# A minibinder against CD2-associated protein-like

The target is CD2-associated protein-like from Clupeocephala, possibly a single domain of it: MEVLVLLDFEATMSDELTVHVGDVVKNVSKGKEEGWLEGELRGKRGMFPSNFAKEVPVYLIGDSNREPRSMRKCKFPL

The starting binder has 73 residues: GFSREETLAILLEALESIKETMAKYNNYRKALKKAKGKSKGSIKKKEKRMKSFIAAMEKGSKKLDAKIAALQQ

The two are predicted to dock like this:
Amino acid sequence: MEVLVLLDFEATMSDELTVHVGDVVKNVSKGKEEGWLEGELRGKRGMFPSNFAKEVPVYLIGDSNREPRSMRKCKFPL
Amino acid sequence: GFSREETLAILLEALESIKETMAKYNNYRKALKKAKGKSKGSIKKKEKRMKSFIAAMEKGSKKLDAKIAALQQ
């Protein structure tokens, strides 16, 4: 499962993951505490608030096997 | 990318979820204070995590309010 980050979150504990709007967090699962997800971003794994992110179908965030034609931003920034 | 309407729906859903979480955690905070006599160290660690989590929720809801207002204009 992968999620699109909607809101910035800055880690406050060592098991938390700092994320920013527009990040795509990979290998997401339920976190160890209610209201948290756990996932991987830029080689780090940690927890972040579940309601700061939206689960997205893989086809919306680009398949890793696809050649990206551009690094185009979303039409509406989140 | 997302359309304006899709973005608005996503942000409204997130805002509703954040408000529900804040209400739930406020009740949980009250329950933790009532149980204070059982374990001071464990309760303090959970309270610290909960306080910073709630602070993040409050900040996030304000940011969502602003983003939603901008999209509705």

The binder lays two helices across a site that includes hydrophobic target residues (L6, L7, F9, W36, P49, F52), acidic ones (D15, E16, E33, E34) and polar ones (T12, N51). All structures are computed, and every outcome comes from comparing predictions, not from measurement.

Each mutant adds several swaps to the running best, initially the starting binder. Residues belong to the binder unless marked as the target's.

## The two helices and the N-terminal loop

Q: I18 rests on target N51 and F52, S52 hydrogen-bonds to target T12, F53 covers target G35, W36 and P49, and L64 meets target L7. Would I18K, S52V, F53L and L64Y strengthen the predicted grip?

A: No, they weaken it greatly. No reliable bound arrangement emerges, so contacts cannot show which swap is responsible.

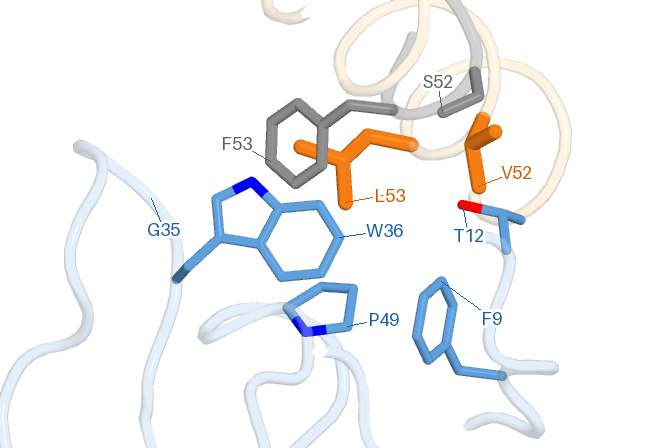
F53L and S52V near target T12, W36 and P49, with old side chains gray, new ones orange and target residues blue. Dashes in these pictures mark polar contacts in a single prediction; a bond that most other predictions lack is treated as absent in the text.

Q: I10 lies against target L6 and K54, and K24 forms a salt bridge with target E34. Do I10V and K24I leave binding intact?

A: No, they impair predicted binding. V10 keeps its partners and adds target F76, but I24 has no stable contact. The missing charge pair is a plausible cause.

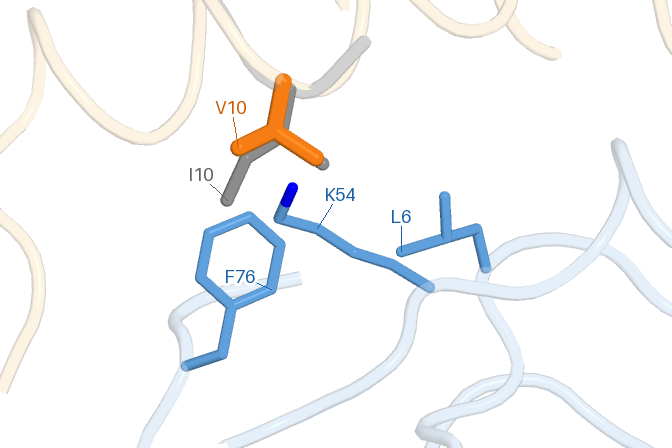
I10V beside target L6, K54 and F76.

Q: G1 grazes target C74, and M57 sits against target P49, N51 and F52. Should G1S with M57Q be considered a gain-of-binding mutant?

A: Yes, it gains predicted binding and becomes the running best. S1 still only grazes target C74, while Q57 trades packing for a hydrogen bond to target N51. Pairing two amides probably helps, though neither swap is tested alone.

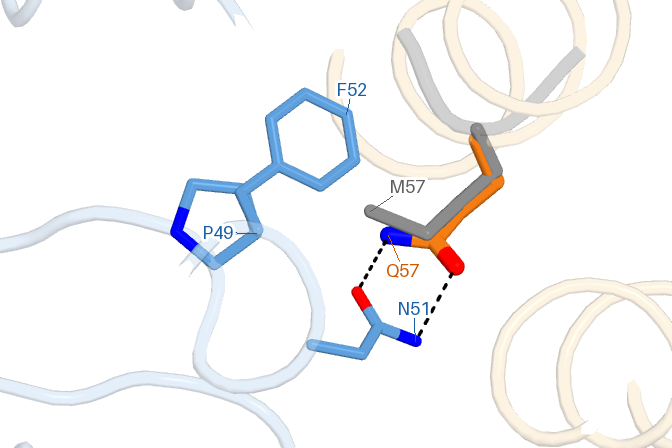
M57Q beside target P49, N51 and F52.

Q: F2 now rests on target F76, and S17 hydrogen-bonds to target N51. Is it true, as my colleague thinks, that F2Y with S17Y binds more poorly than the running best?

A: Yes, predicted binding is far poorer. The binder shifts, Y2 moves to target L78, and Y17 touches target N51 without the hydrogen bond. A ring may be too bulky in serine's place.

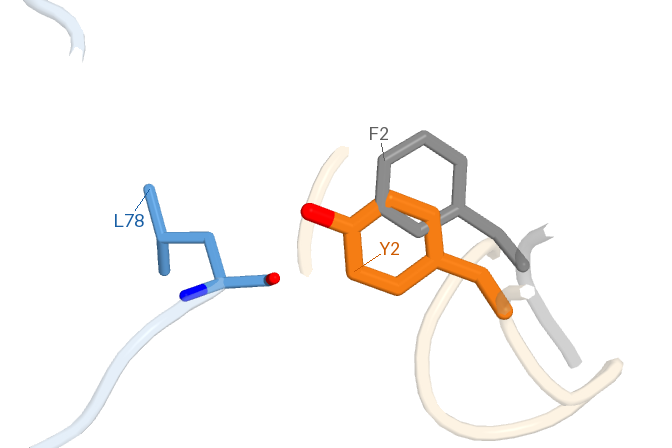
F2Y near target L78, with the old binder overlaid on the new pose.

Q: A14 brushes target L6 and N51, and F53 covers target G35, W36 and P49. Judge A14S with F53Q: does binding drop?

A: Yes, it is predicted to drop steeply. S14 hydrogen-bonds to the backbone of target N51, and Q53 to target W36, but Q53 leaves target G35. New polar bonds seem a poor substitute for a ring on this hydrophobic patch.

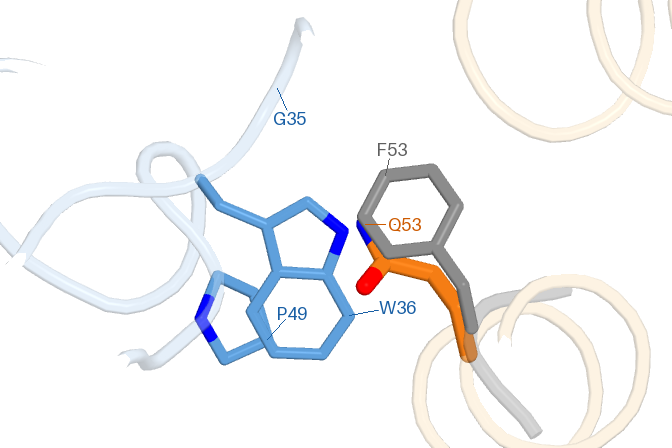
F53Q beside target G35, W36 and P49.

Q: L11 has no stable target contact, and L64 meets target L7. Would L11V and L64Y tighten the grip?

A: No, the modelled grip is much weaker. V11 stays unengaged, while Y64 adds target L6 and a hydrogen bond to the backbone of target N51. I10, I18 and T21 all lose contacts, suggesting that tyrosine crowds the first helix.

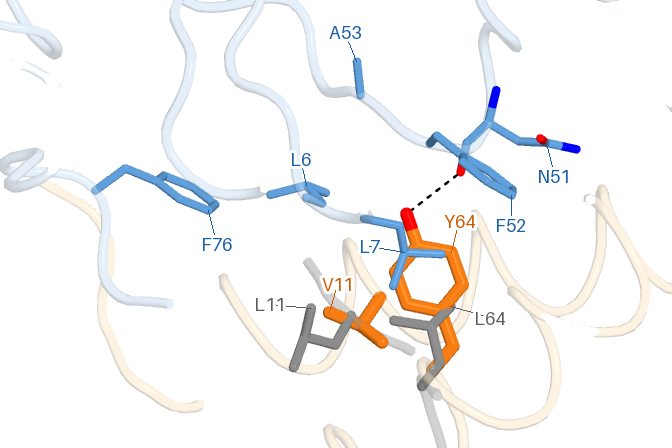
L64Y and L11V near target L6, L7, N51 and F76.

Q: I10 lies against target L6 and K54, and S17 hydrogen-bonds to target N51. Does binding survive I10V and S17L intact?

A: No, computed binding suffers. V10 again adds target F76, while L17 merely skims target N51. The lost hydrogen bond may matter, though valine could share the blame.

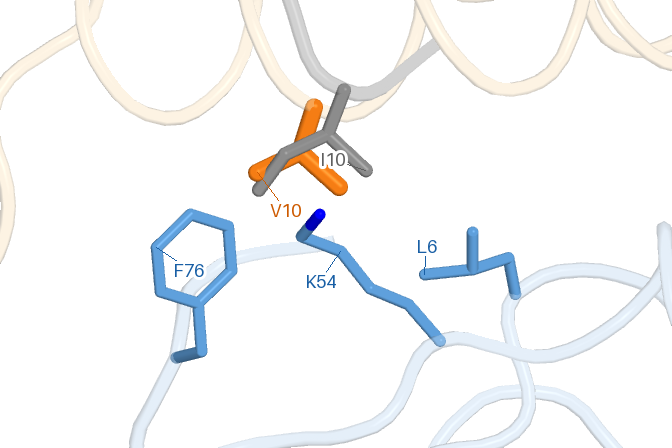
I10V with target L6, K54 and F76.

## The acidic loops and their surroundings

Q: A14 brushes target L6 and N51. R49 leans on target M13, E33 and W36 and forms salt bridges with target D15, E16 and E33. Do A14T and R49Y count as a gain of binding?

A: No, the predicted loss is large. T14 makes only light contact. Y49 touches target M13 and M47 and hydrogen-bonds to target D15, but the salt bridges vanish. This acidic cluster probably needs a positive partner.

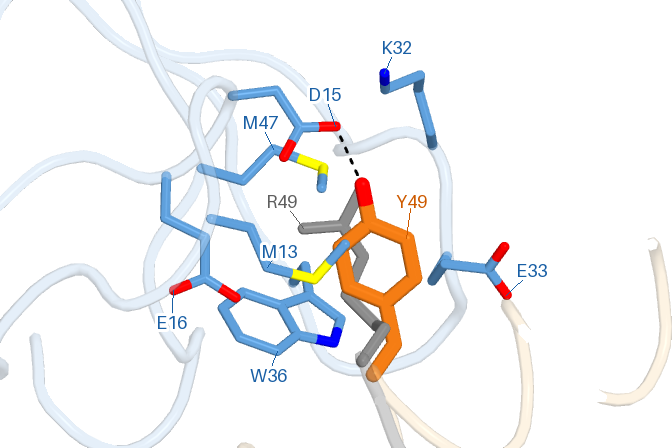
R49Y among target M13, D15, E16, E33 and M47.

Q: R49 bridges that cluster, and K63 grazes target L7. My colleague expects R49W with K63E to bind more poorly than the running best. Do you agree?

A: Yes, it is predicted to bind far more poorly. W49 lies on target E33, W36 and M47 without salt bridges, and E63 sits near target L7 and D8. Aromatic bulk apparently cannot replace charge, and the added acid may be repelled.

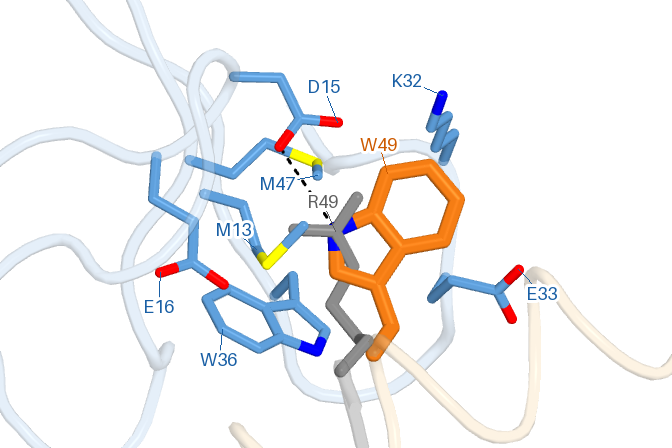
R49W among target D15, E16, E33, W36 and M47.

Q: I10 contacts target L6 and K54, and K24 pairs with target E34. Judge I10K with K24H: does binding fall?

A: Yes, modelled binding falls sharply. K10 leaves target L6 and stays beside the like-charged target K54, while H24 has no lasting contact. Losing both hydrophobic packing and a charge pair likely outweighs new salt bridges elsewhere.

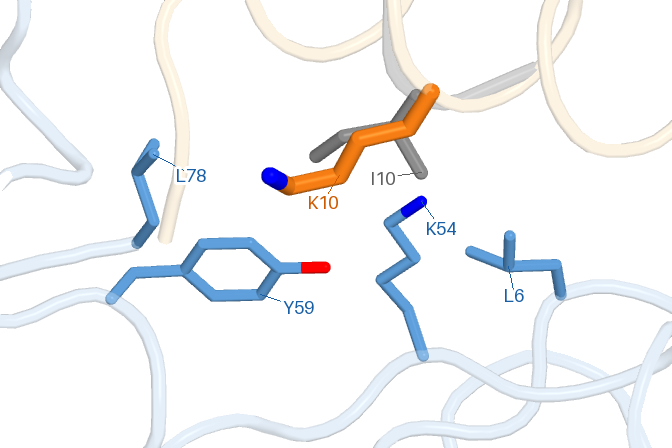
I10K near target L6 and K54, with the old binder overlaid on the new pose.

Q: K24 pairs with target E34, S52 and Q57 hydrogen-bond to target T12 and N51 respectively, and K67 skims target L6, L7, V21 and L78. Would K24H, S52N, Q57L and K67V strengthen the grip?

A: No, they weaken the predicted grip. H24 disengages, N52 and L57 touch their partners without hydrogen bonds, and V67 settles on target L78. The added packing seems not to repay the lost polar bonds.

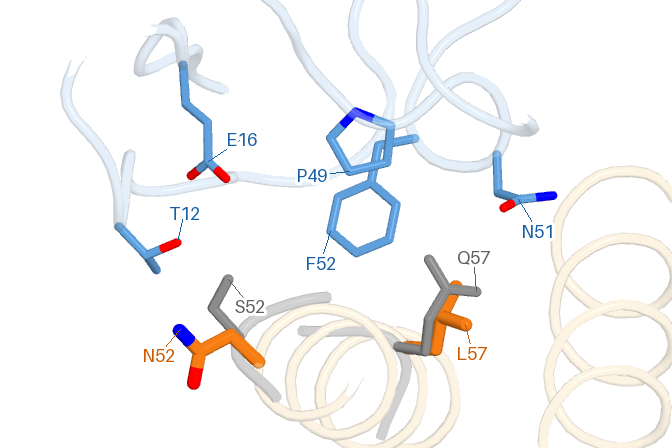
Q57L and S52N near target T12, P49, N51 and F52.

Q: F2 rests on target F76, A14 brushes target L6 and N51, R49 bridges the acidic cluster, and K63 grazes target L7. Do F2L, A14G, R49K and K63E leave binding intact?

A: No, they severely impair computed binding. L2 moves to target P77, G14 loses contact, and E63 stays peripheral. K49 still bridges target D15 and E16, but loses the bridge to target E33 and the packing on target W36. Arginine's broad, flat tip may matter beyond its charge, though glycine could also loosen the helix.

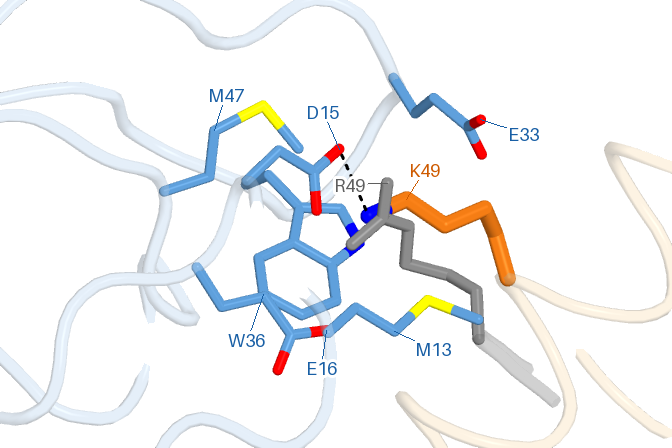
R49K among target D15, E16, E33 and W36.

Q: T21 hydrogen-bonds to target N51, and K67 skims target L6, L7, V21 and L78. Is T21R with K67L a gain-of-binding mutant?

A: No, it loses predicted binding. R21 exchanges the hydrogen bond for a salt bridge with target E34, L67 meets target L78, and I18 leaves target N51. These contacts do not clearly explain the loss.

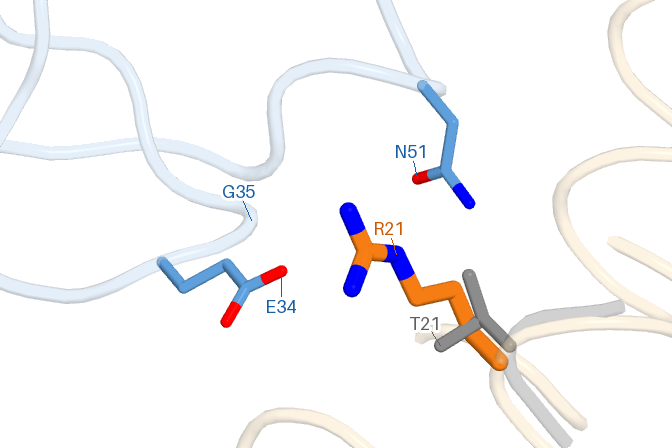
T21R beside target E34, G35 and N51.

## Packing along the helical faces

Q: T7 touches target F76, I10 target L6 and K54, and K45 target M13, while Q57 hydrogen-bonds to target N51. Do T7G, I10Y, K45F and Q57H weaken binding, as my colleague suspects?

A: Yes, and by a large predicted margin. G7 nearly loses target F76, and Y10 trades target L6 for target V56. F45 keeps its partner, and H57 keeps the hydrogen bond and adds packing, so the first helix is the likelier source of trouble.

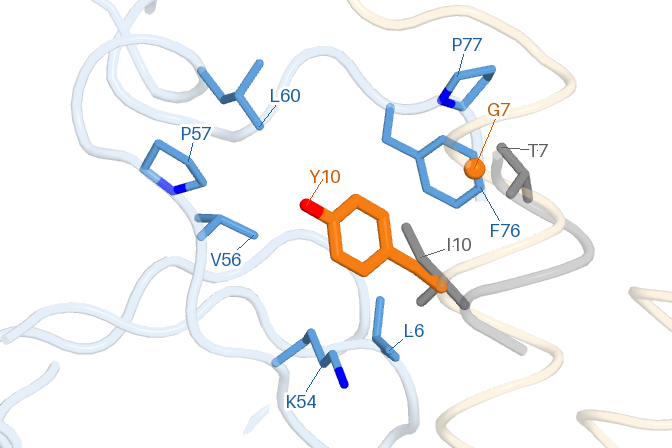
I10Y and T7G near target L6, K54, V56 and F76.

Q: S1 grazes target C74, I10 contacts target L6 and K54, F53 covers target G35, W36 and P49, and Q57 bonds to target N51. Judge S1A, I10Y, F53L and Q57H: does binding drop?

A: Yes, computed binding drops heavily. H57 retains the bond, but A1 disengages, Y10 leaves target L6, L53 leaves target G35, and K24 loses its salt bridge. Tyrosine may be too large for its place, and leucine too small.

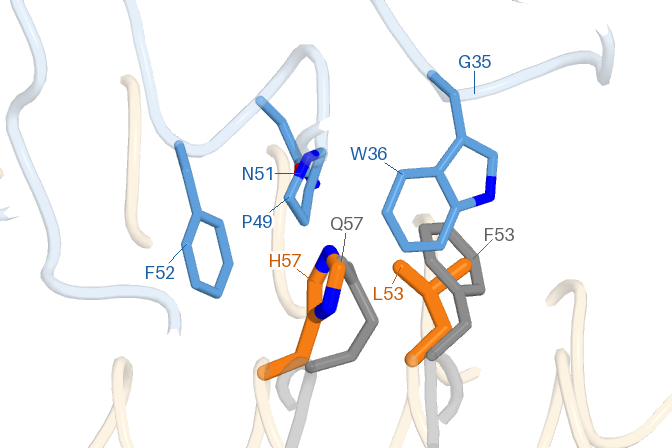
F53L and Q57H near target G35, W36, P49 and N51.

Q: T21 hydrogen-bonds to target N51, and K45 leans on target M13. Would T21M and K45R strengthen the grip?

A: Yes, they strengthen predicted binding, and both join the running best. M21 gives up the bond to lie against target E34, while R45 keeps target M13 and adds a salt bridge to target D15. Y25 gains hydrogen bonds to target W36 and the backbone of target E34. Fuller engagement of the acidic loops probably helps, through either swap or both.

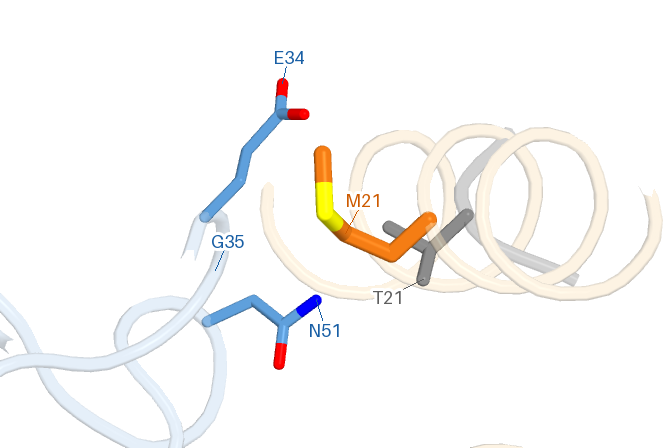
T21M beside target E34, G35 and N51.

Q: I18 now touches target N51, K48 target M13, and A56 target F9, while K63 grazes target L7. Do I18M, K48R, A56V and K63I leave binding intact?

A: Yes, and predicted binding improves, making this the running best. M18 and V56 both add target F52, I63 settles on target L7, and R48 hydrogen-bonds to the backbone of target T12. Together they seem to fill the interface better, though no swap can be singled out.

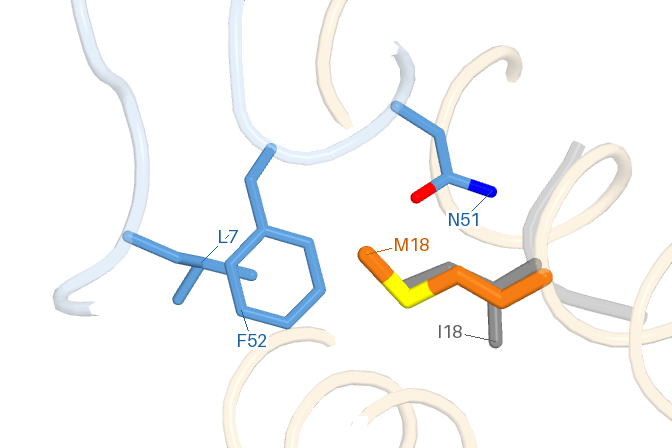
I18M beside target L7, N51 and F52.

Q: T7 rests on target F76 and P77, V56 on target F9 and F52, and I63 on target L7, while Y25 bonds to the backbone of target E34. Should T7V, Y25M, V56H and I63S be considered a gain of binding?

A: No, modelled binding declines. V7 keeps its partners, but M25 loses the hydrogen bond, H56 leaves target F52, and S63 hardly reaches target L7. Polar side chains probably suit those last two hydrophobic spots poorly.

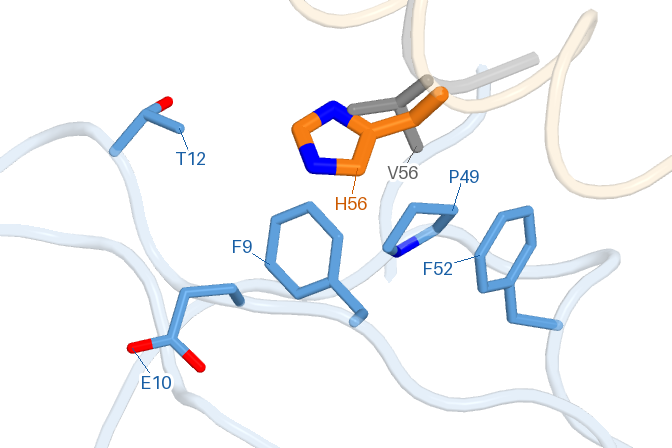
V56H near target F9, P49 and F52.

## The whole interface

The best design overall carries G1S, I18M, T21M, K45R, K48R, A56V, M57Q and K63I, and is predicted to bind far better than the start.

Its sequence is: SFSREETLAILLEALESMKEMMAKYNNYRKALKKAKGKSKGSIKRKERRMKSFIAVQEKGSKILDAKIAALQQ

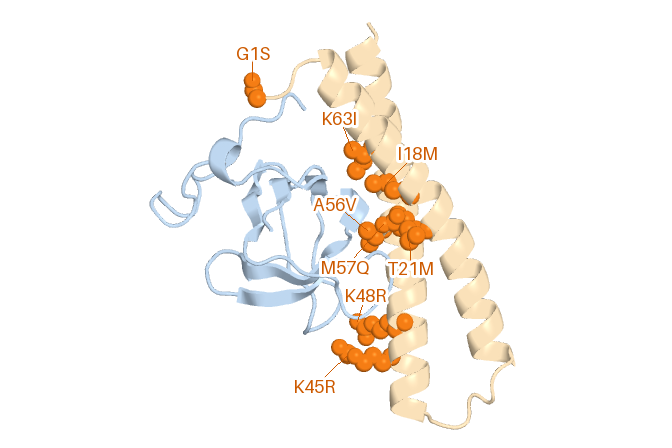
The final complex, with the target pale blue, the binder pale orange and side chains that differ from the start as orange spheres.

Because the swaps come in groups, the preference at each position is an inference. The predictions favor positive side chains facing the acidic loops: R49 at target D15, E16 and E33, R45 at target D15, and K24 at target E34.

They also favor closely fitted hydrophobic side chains: F53 over target G35, W36 and P49, I10 on target L6, M18 and V56 on target F52, and I63 and L64 on target L7. Hydrogen bonds surround this packing, from S17 and Q57 to target N51, from R48 and S52 to target T12, and from Y25 to target E34, where M21 also rests.

The predictions argue against replacing R49, even with lysine, giving up the ring of F53 or the charge of K24, and placing tyrosine at binder positions 10, 17 or 64.